# Fitting a helical minibinder to a PDZ domain-containing protein

A protein surface that mixes exposed hydrophobic groups with charged side chains and open loops poses a problem of chemical matching. Covering nonpolar atoms releases water and generally favors association, but burying a polar group carries a cost unless it finds a new partner. The target here, a PDZ domain-containing protein, presented such a surface to a helical minibinder of 68 residues.

Target sequence: MSKSLKRKNHWTNKVHECVIERGQEGELGFEIRGGAESGHFPYLGEVKPGKVSYQSGKLVPEELVLEVNETPVAGLTIRDVLAVIKHCKDPIRIKCVKQGKLSS

Starting binder sequence: PSRLERIRNRLISVIEGYLNGIEPSLRELFNIMRESGQEAKRLKDEEKIKLAQILLRIAMYIWLDLIQ

Backbone model:
Amino acid sequence: MSKSLKRKNHWTNKVHECVIERGQEGELGFEIRGGAESGHFPYLGEVKPGKVSYQSGKLVPEELVLEVNETPVAGLTIRDVLAVIKHCKDPIRIKCVKQGKLSS
Amino acid sequence: PSRLERIRNRLISVIEGYLNGIEPSLRELFNIMRESGQEAKRLKDEEKIKLAQILLRIAMYIWLDLIQ
């Protein structure tokens, strides 16, 4: 029962969606790090300036990657997350959330 | 019991422990997410895929509540 957190600081209020397209050569323009093989939640690594084709939103380094096109990826290896993305048609919808106390 | 049923039972056990004052294991929640995701990829039955994704999301929500 986190009712005081639901309105102000609840992570659900911090979730945002970024919609992107692949570049002309199929590139994504960002890295995904962590993943189940490292014992960590998948999160965004480097986001190369100008290399991501945004339709809306913005990819922010170090944010957790929750879903890709409504496929939850929270417990997957990075290889599996990339495979999910690889099978998505453009545009690609990515749900992310800022890391709270997890961002050691 | 099927692997999916065992994962569901593990999540239920985590929730029951939490309700009884036992702090959920972050490692166990993460493992439940990982295994549920593996099952969602492996299974072909749409109803079972939906269940696997629900288990993943529930474990993820609890995990996020504890960490965030």

All structures and effects on binding described here came from computation, not from experiment. Each round made one mutation in the parent sequence, meaning the best binder up to that point, and compared the variant with it.

## Round 1: Aspartate 65 to phenylalanine

Mutating aspartate 65 to phenylalanine appeared to impair predicted binding to the target. In the parent, Asp65 lay in the binder's third helix and formed a hydrogen bond with target His10. The phenyl ring could not supply that bond, and the variant had no reliably modelled position on the target. Lost polarity or added bulk may have been responsible, and the mutation was discarded.

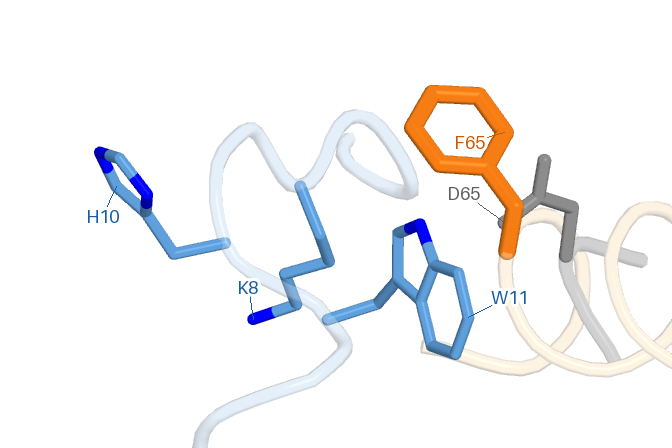
Binder aspartate 65 (old side chain, gray) to phenylalanine (new side chain, orange), with target Lys8, His10 and Trp11 in blue. The close-ups each come from a single predicted structure, whose polar contacts are dashed; only those that persist from model to model count as bonds in the text.

## Round 2: Leucine 56 to alanine

Following mutation of leucine 56 to alanine, predicted binding was essentially unaltered. Binder Leu56, in the third helix, had rested against target Pro72 and Ala74, whereas the alanine methyl group only grazed Ala74. The leucine's packing therefore seemed to contribute little net benefit. The parent sequence was retained.

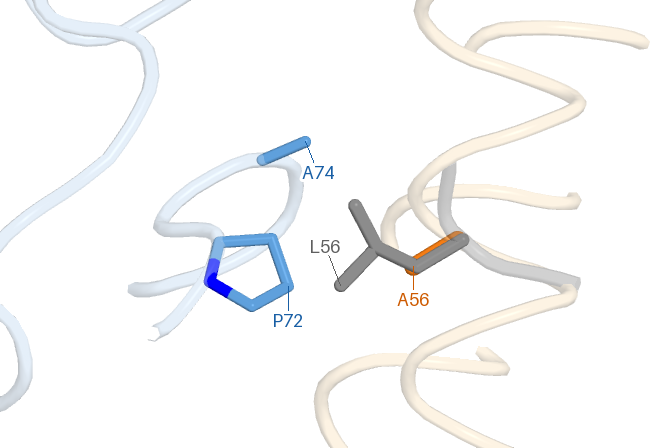
Binder leucine 56 to alanine, with target Pro72 and Ala74.

## Round 3: Aspartate 65 to leucine

For the aspartate 65 to leucine variant, the prediction was poorer binding. Leucine branches at the same carbon as aspartate but has no oxygen atoms with which to hydrogen-bond to target His10. The complex could not be modelled with confidence, although the result suggested that polarity mattered here as well as size. Aspartate stayed.

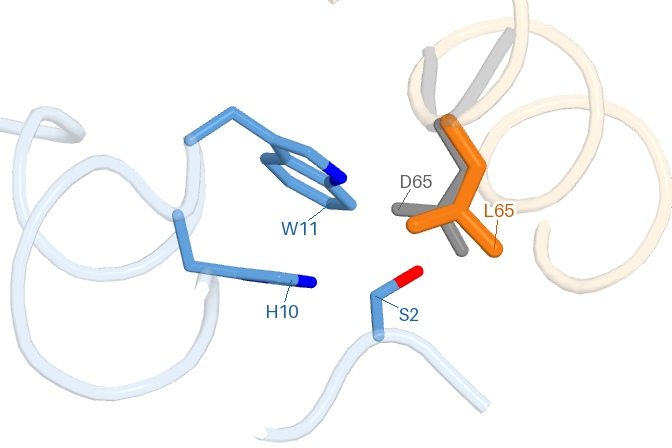
Binder aspartate 65 to leucine, laid onto the parent's pose, with target Ser2, His10 and Trp11.

## Round 4: Arginine 57 to glutamate

With arginine 57 changed to glutamate, the binder was expected to bind less avidly than the parent sequence. From the third helix, Arg57 had formed a salt bridge with target Glu67, donated a hydrogen bond to the backbone of target Glu70 and lain against target Pro72. Glutamate reversed the charge facing this acidic patch, making repulsion a plausible cause. No dependable binding geometry emerged, and the mutation was dropped.

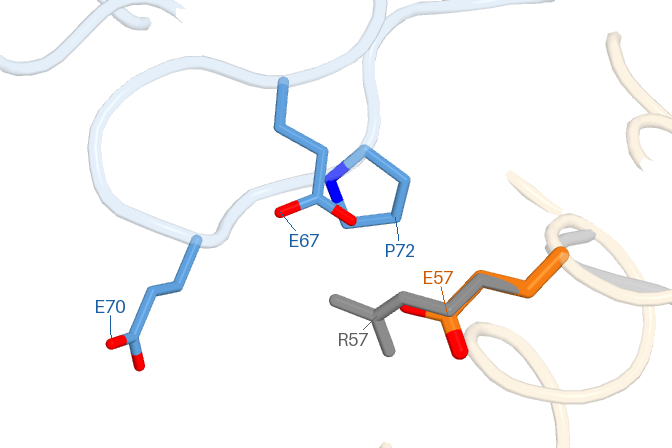
Binder arginine 57 to glutamate, laid onto the parent's pose, with target Glu67, Glu70 and Pro72.

## Round 5: Glutamine 53 to lysine

Changing glutamine 53 to lysine appeared to have no appreciable effect on computed binding. Both side chains reached from the binder's third helix to target Pro72. Each has methylene groups that can lie against a proline ring, which may explain why the different tip mattered little. The parent kept its glutamine.

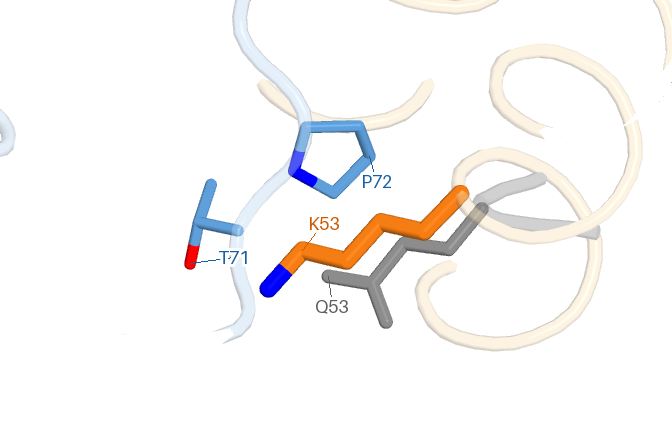
Binder glutamine 53 to lysine, with target Thr71 and Pro72.

## Round 6: Arginine 57 to asparagine

After mutation of arginine 57 to asparagine, predicted binding was reduced. Short and neutral, asparagine could not reproduce the salt bridge to target Glu67 and was probably unable to reach the backbone of target Glu70. The variant's placement was uncertain, but the result implied that losing arginine was costly even without charge reversal. Arginine was retained.

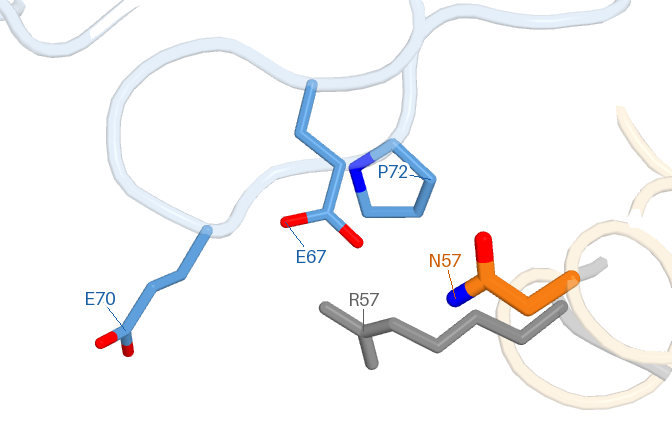
Binder arginine 57 to asparagine, with target Glu67, Glu70 and Pro72.

## Round 7: Leucine 66 to isoleucine

The leucine 66 to isoleucine variant was predicted to bind the target better. Neither side chain at this position in the binder's third helix made a persistent contact with the target, so direct contacts did not explain the gain. Moving the branch point closer to the backbone may have adjusted the binder's own packing. This variant became the parent sequence.

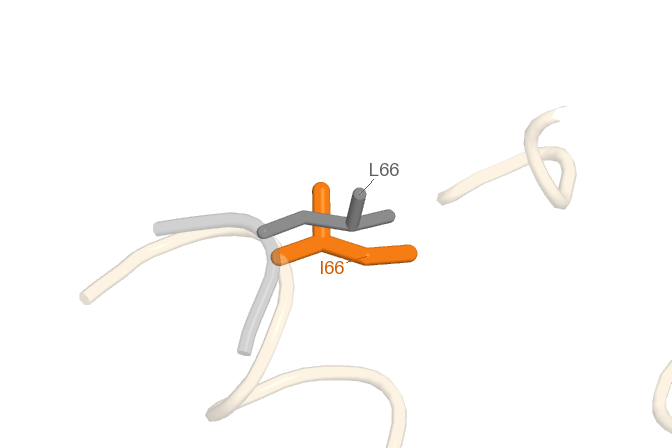
Binder leucine 66 to isoleucine, with no target residue close enough to be drawn.

## Round 8: Aspartate 65 to tryptophan

The binder carrying aspartate 65 to tryptophan was expected to bind less avidly than its parent. In that parent, Asp65 only brushed target Trp11. The new indole packed against target Arg7, Lys8 and Trp11, but binder Tyr61 lost its own contact with Trp11. A large side chain can thus add contacts while disturbing existing ones, and here the exchange seemed unfavorable. The mutation was not kept.

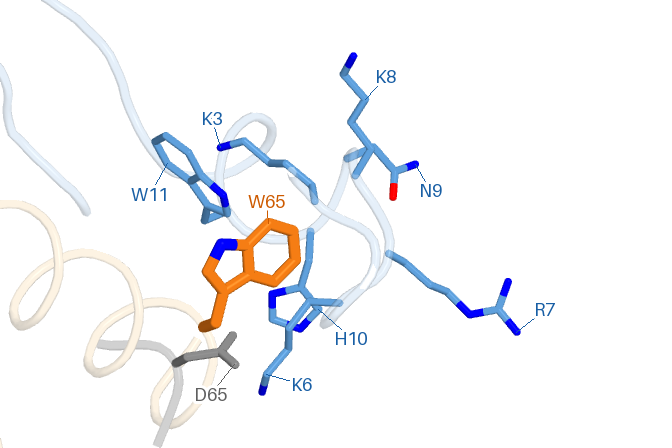
Binder aspartate 65 to tryptophan, with target residues including Arg7, Lys8, His10 and Trp11.

## Round 9: Arginine 57 to leucine

Mutating arginine 57 to leucine appeared to impair predicted binding severely. Leucine might have imitated the hydrocarbon part of arginine beside target Pro72, but it had nothing to offer target Glu67 or the Glu70 backbone. No trustworthy arrangement of the complex was found. Hydrophobic packing alone seemed insufficient at this position, and the parent stood.

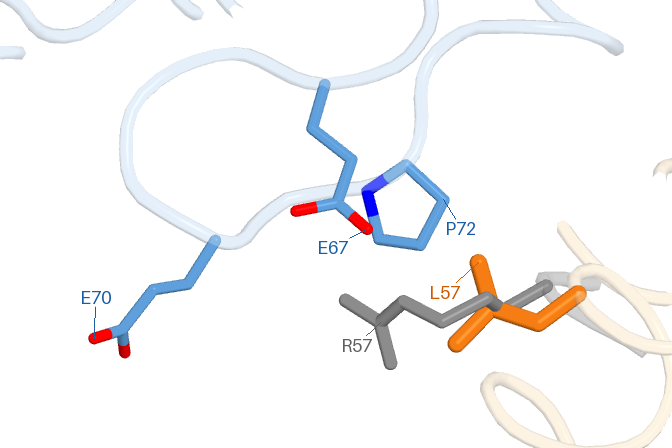
Binder arginine 57 to leucine, with target Glu67, Glu70 and Pro72.

## Round 10: Aspartate 65 to phenylalanine in the Ile66 binder

Following mutation of aspartate 65 to phenylalanine, now beside binder Ile66, computed binding was again reduced. The variant could not be placed reliably and was discarded. Because the aspartate made only a glancing contact with target Trp11 in this parent, loss of the hydrogen bond to target His10 was unlikely to be the whole explanation.

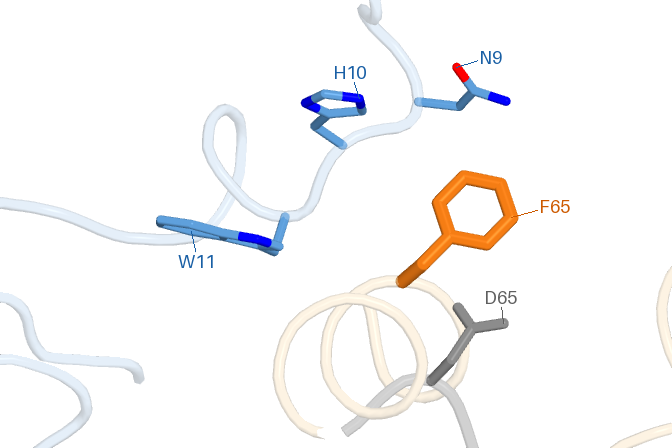
Binder aspartate 65 to phenylalanine, with target Asn9, His10 and Trp11.

## Round 11: Aspartate 65 to leucine in the Ile66 binder

For aspartate 65 to leucine in this parent, the prediction was much poorer binding. The modelled complex was again uncertain, and aspartate's slight contact with target Trp11 did not account for so large a loss. Every replacement tried here put a hydrophobic group in place of a negative charge near a basic stretch of the target, Lys6 to Lys8. Longer-range electrostatic attraction may therefore have favored aspartate, which was retained.

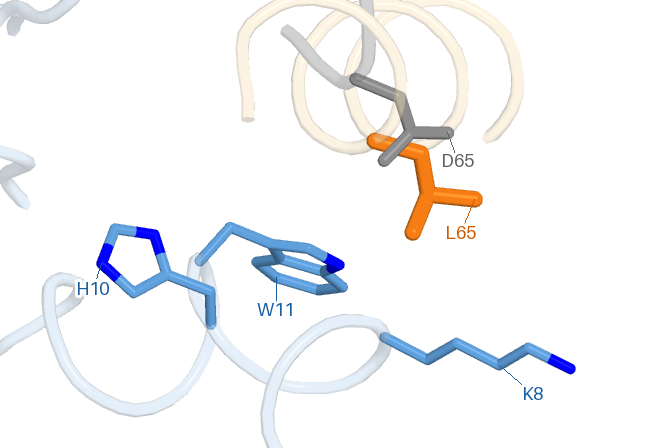
Binder aspartate 65 to leucine, with target Lys8, His10 and Trp11.

## Round 12: Leucine 64 to proline

With leucine 64 changed to proline, the binder was expected to bind far less avidly than the parent sequence. Binder Leu64 had nestled against target Trp11 and Leu66, whereas the variant had no well-defined position. Proline lacks the amide hydrogen needed for helical hydrogen bonding, so it may have distorted the third helix as well as removing hydrophobic contact. These effects could not be separated. The mutation was rejected.

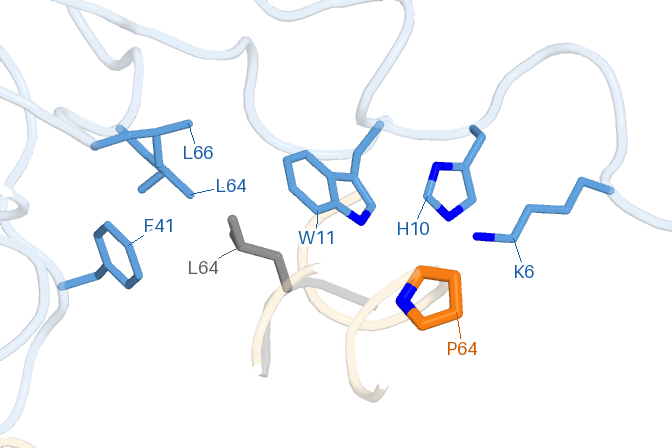
Binder leucine 64 to proline, laid onto the parent's pose, with target residues including Trp11, Phe41, Leu64 and Leu66.

## Round 13: Isoleucine 54 to glutamate

Changing isoleucine 54 to glutamate appeared to improve modelled binding. This third-helix position had no lasting contact with the target before or after the change, leaving the cause unresolved. Glutamate generally suits a helix better than β-branched isoleucine does, and it might have paired with nearby basic residues of the binder. The mutation joined Ile66 in the parent sequence.

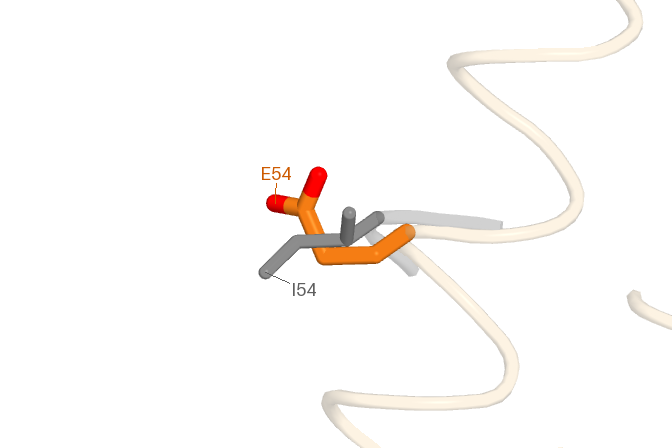
Binder isoleucine 54 to glutamate, with no target residue near enough to be shown.

## Round 14: Arginine 57 to histidine

After mutation of arginine 57 to histidine, predicted binding was greatly reduced. Histidine is shorter and mostly uncharged at neutral pH, making it a poor substitute in the links to target Glu67 and the Glu70 backbone. Like the other replacements here, it gave no convincing bound structure and was discarded. Together they suggested a need for both reach and positive charge.

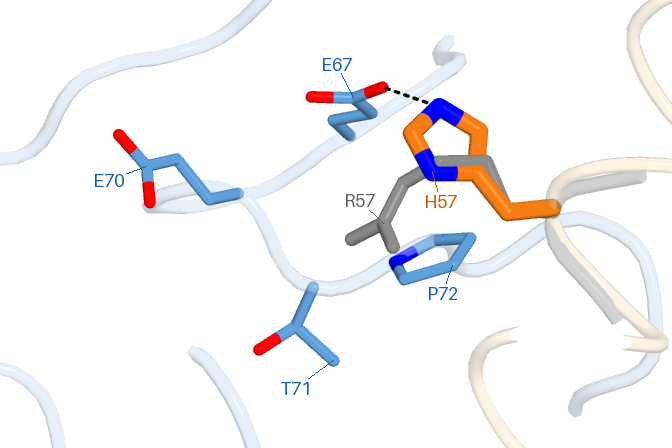
Binder arginine 57 to histidine, with target Glu67, Glu70, Thr71 and Pro72.

## Round 15: Phenylalanine 30 to asparagine

The phenylalanine 30 to asparagine variant was predicted to bind far worse. From the binder's second helix, Phe30 had covered target Ala36, Gly39 and His40, where the small alanine and glycine presumably left room for a flat ring. Asparagine maintained no contact with the target. Binder Met33 gained packing against target Phe41, but this evidently did not compensate, and phenylalanine was kept.

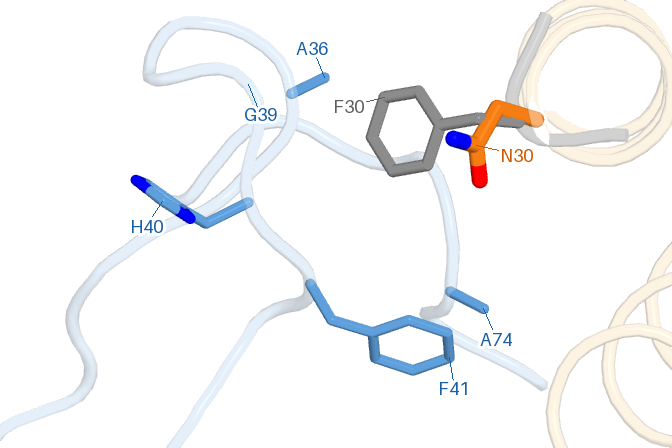
Binder phenylalanine 30 to asparagine, with target Ala36, Gly39, His40, Phe41 and Ala74.

## Round 16: Leucine 56 to methionine

The binder carrying leucine 56 to methionine was expected to bind more avidly than the parent sequence. Leucine had contacted target Pro72 and Ala74, while methionine kept Pro72 and exchanged Ala74 for Val73 and Leu76. Its longer, flexible chain probably reached hydrophobic surface on this loop that neither leucine nor alanine could use, consistent with their similar results in round 2. The mutation was carried forward.

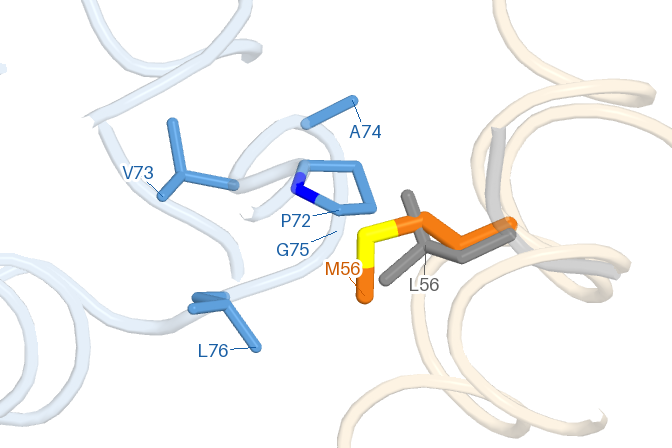
Binder leucine 56 to methionine, with the target loop from Pro72 to Leu76.

## Round 17: Isoleucine 67 to threonine

Mutating isoleucine 67 to threonine appeared to leave computed binding about the same. At the end of the binder's third helix, Ile67 had only skimmed target Lys101, and threonine made no consistent contact. Binder Gln68 also lost its hydrogen bond to the backbone of target Lys98, suggesting that these peripheral interactions contributed little. The parent was unchanged.

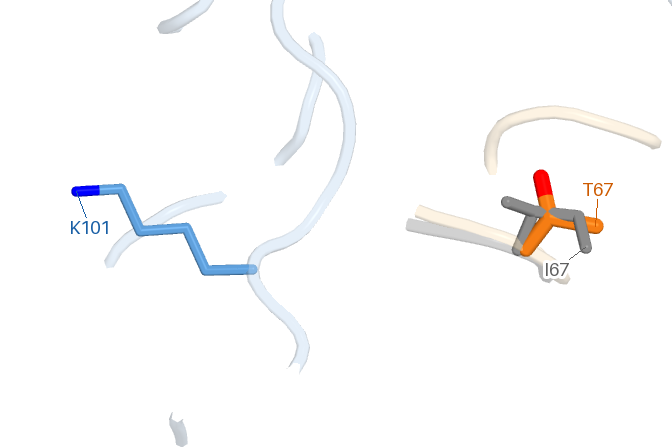
Binder isoleucine 67 to threonine, with target Lys101.

## Round 18: Leucine 19 to asparagine

Following mutation of leucine 19 to asparagine, predicted binding was effectively unaltered. Leu19, in the binder's first helix, had no regular partner on the target, and asparagine came only marginally into contact with target Leu5. The position probably lay too far outside the main interface to matter, and the mutation was not adopted.

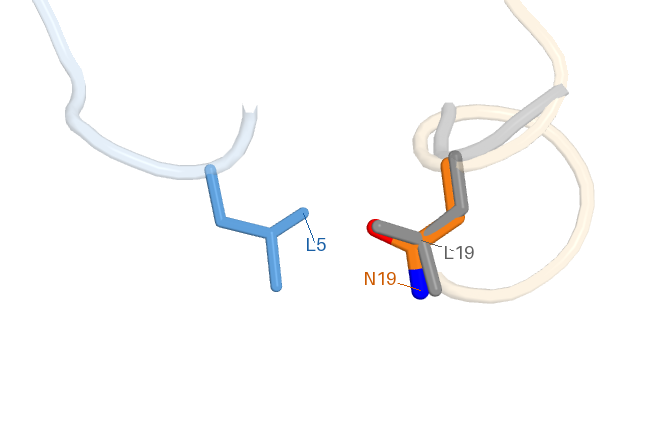
Binder leucine 19 to asparagine, with target Leu5.

## The resulting design

The highest-ranked variant combined leucine 66 to isoleucine, isoleucine 54 to glutamate and leucine 56 to methionine. Its predicted binding was far better than that of the starting design, and its interface was modelled with confidence.

Final binder sequence: PSRLERIRNRLISVIEGYLNGIEPSLRELFNIMRESGQEAKRLKDEEKIKLAQELMRIAMYIWLDIIQ

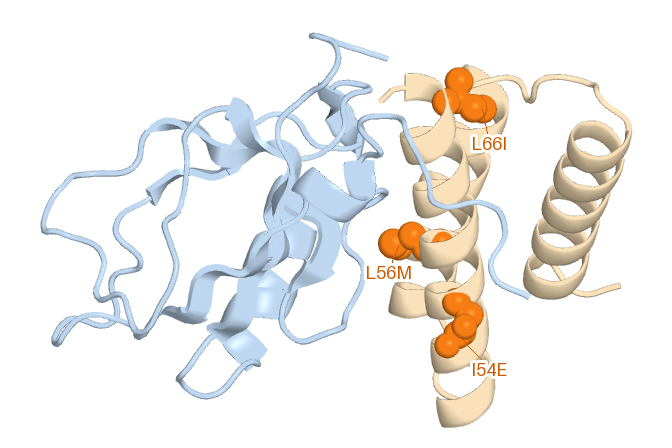
The whole final complex, with the target in pale blue, the binder in pale orange and the side chains that differ from the start as orange spheres.

## What the predictions favored

The predictions favored a binder that presented a hydrophobic face from its second and third helices. That face included an aromatic ring at position 30 over target Ala36, Gly39 and His40, a long, flexible methionine at 56 against target Pro72, Val73 and Leu76, and a helix-compatible leucine at 64 against target Trp11 and Leu66. Binder Met60 and Trp63 packed against target Phe41, binder Tyr61 and Gln68 met target Trp11, and binder Lys41 paired with target Asp80, although no mutation tested these residues.

The favored charges were arginine at binder position 57, reaching target Glu67 and the Glu70 backbone, and aspartate at 65, beside target His10. Glutamate at binder position 54 and isoleucine at 66 were also preferred despite making no steady contact, while positions 19, 53 and 67 tolerated the substitutions tried. The changes to avoid in the binder, according to the predictions, were shorter neutral or acidic residues at 57, hydrophobic residues at 65, a small polar residue at 30 and proline at 64.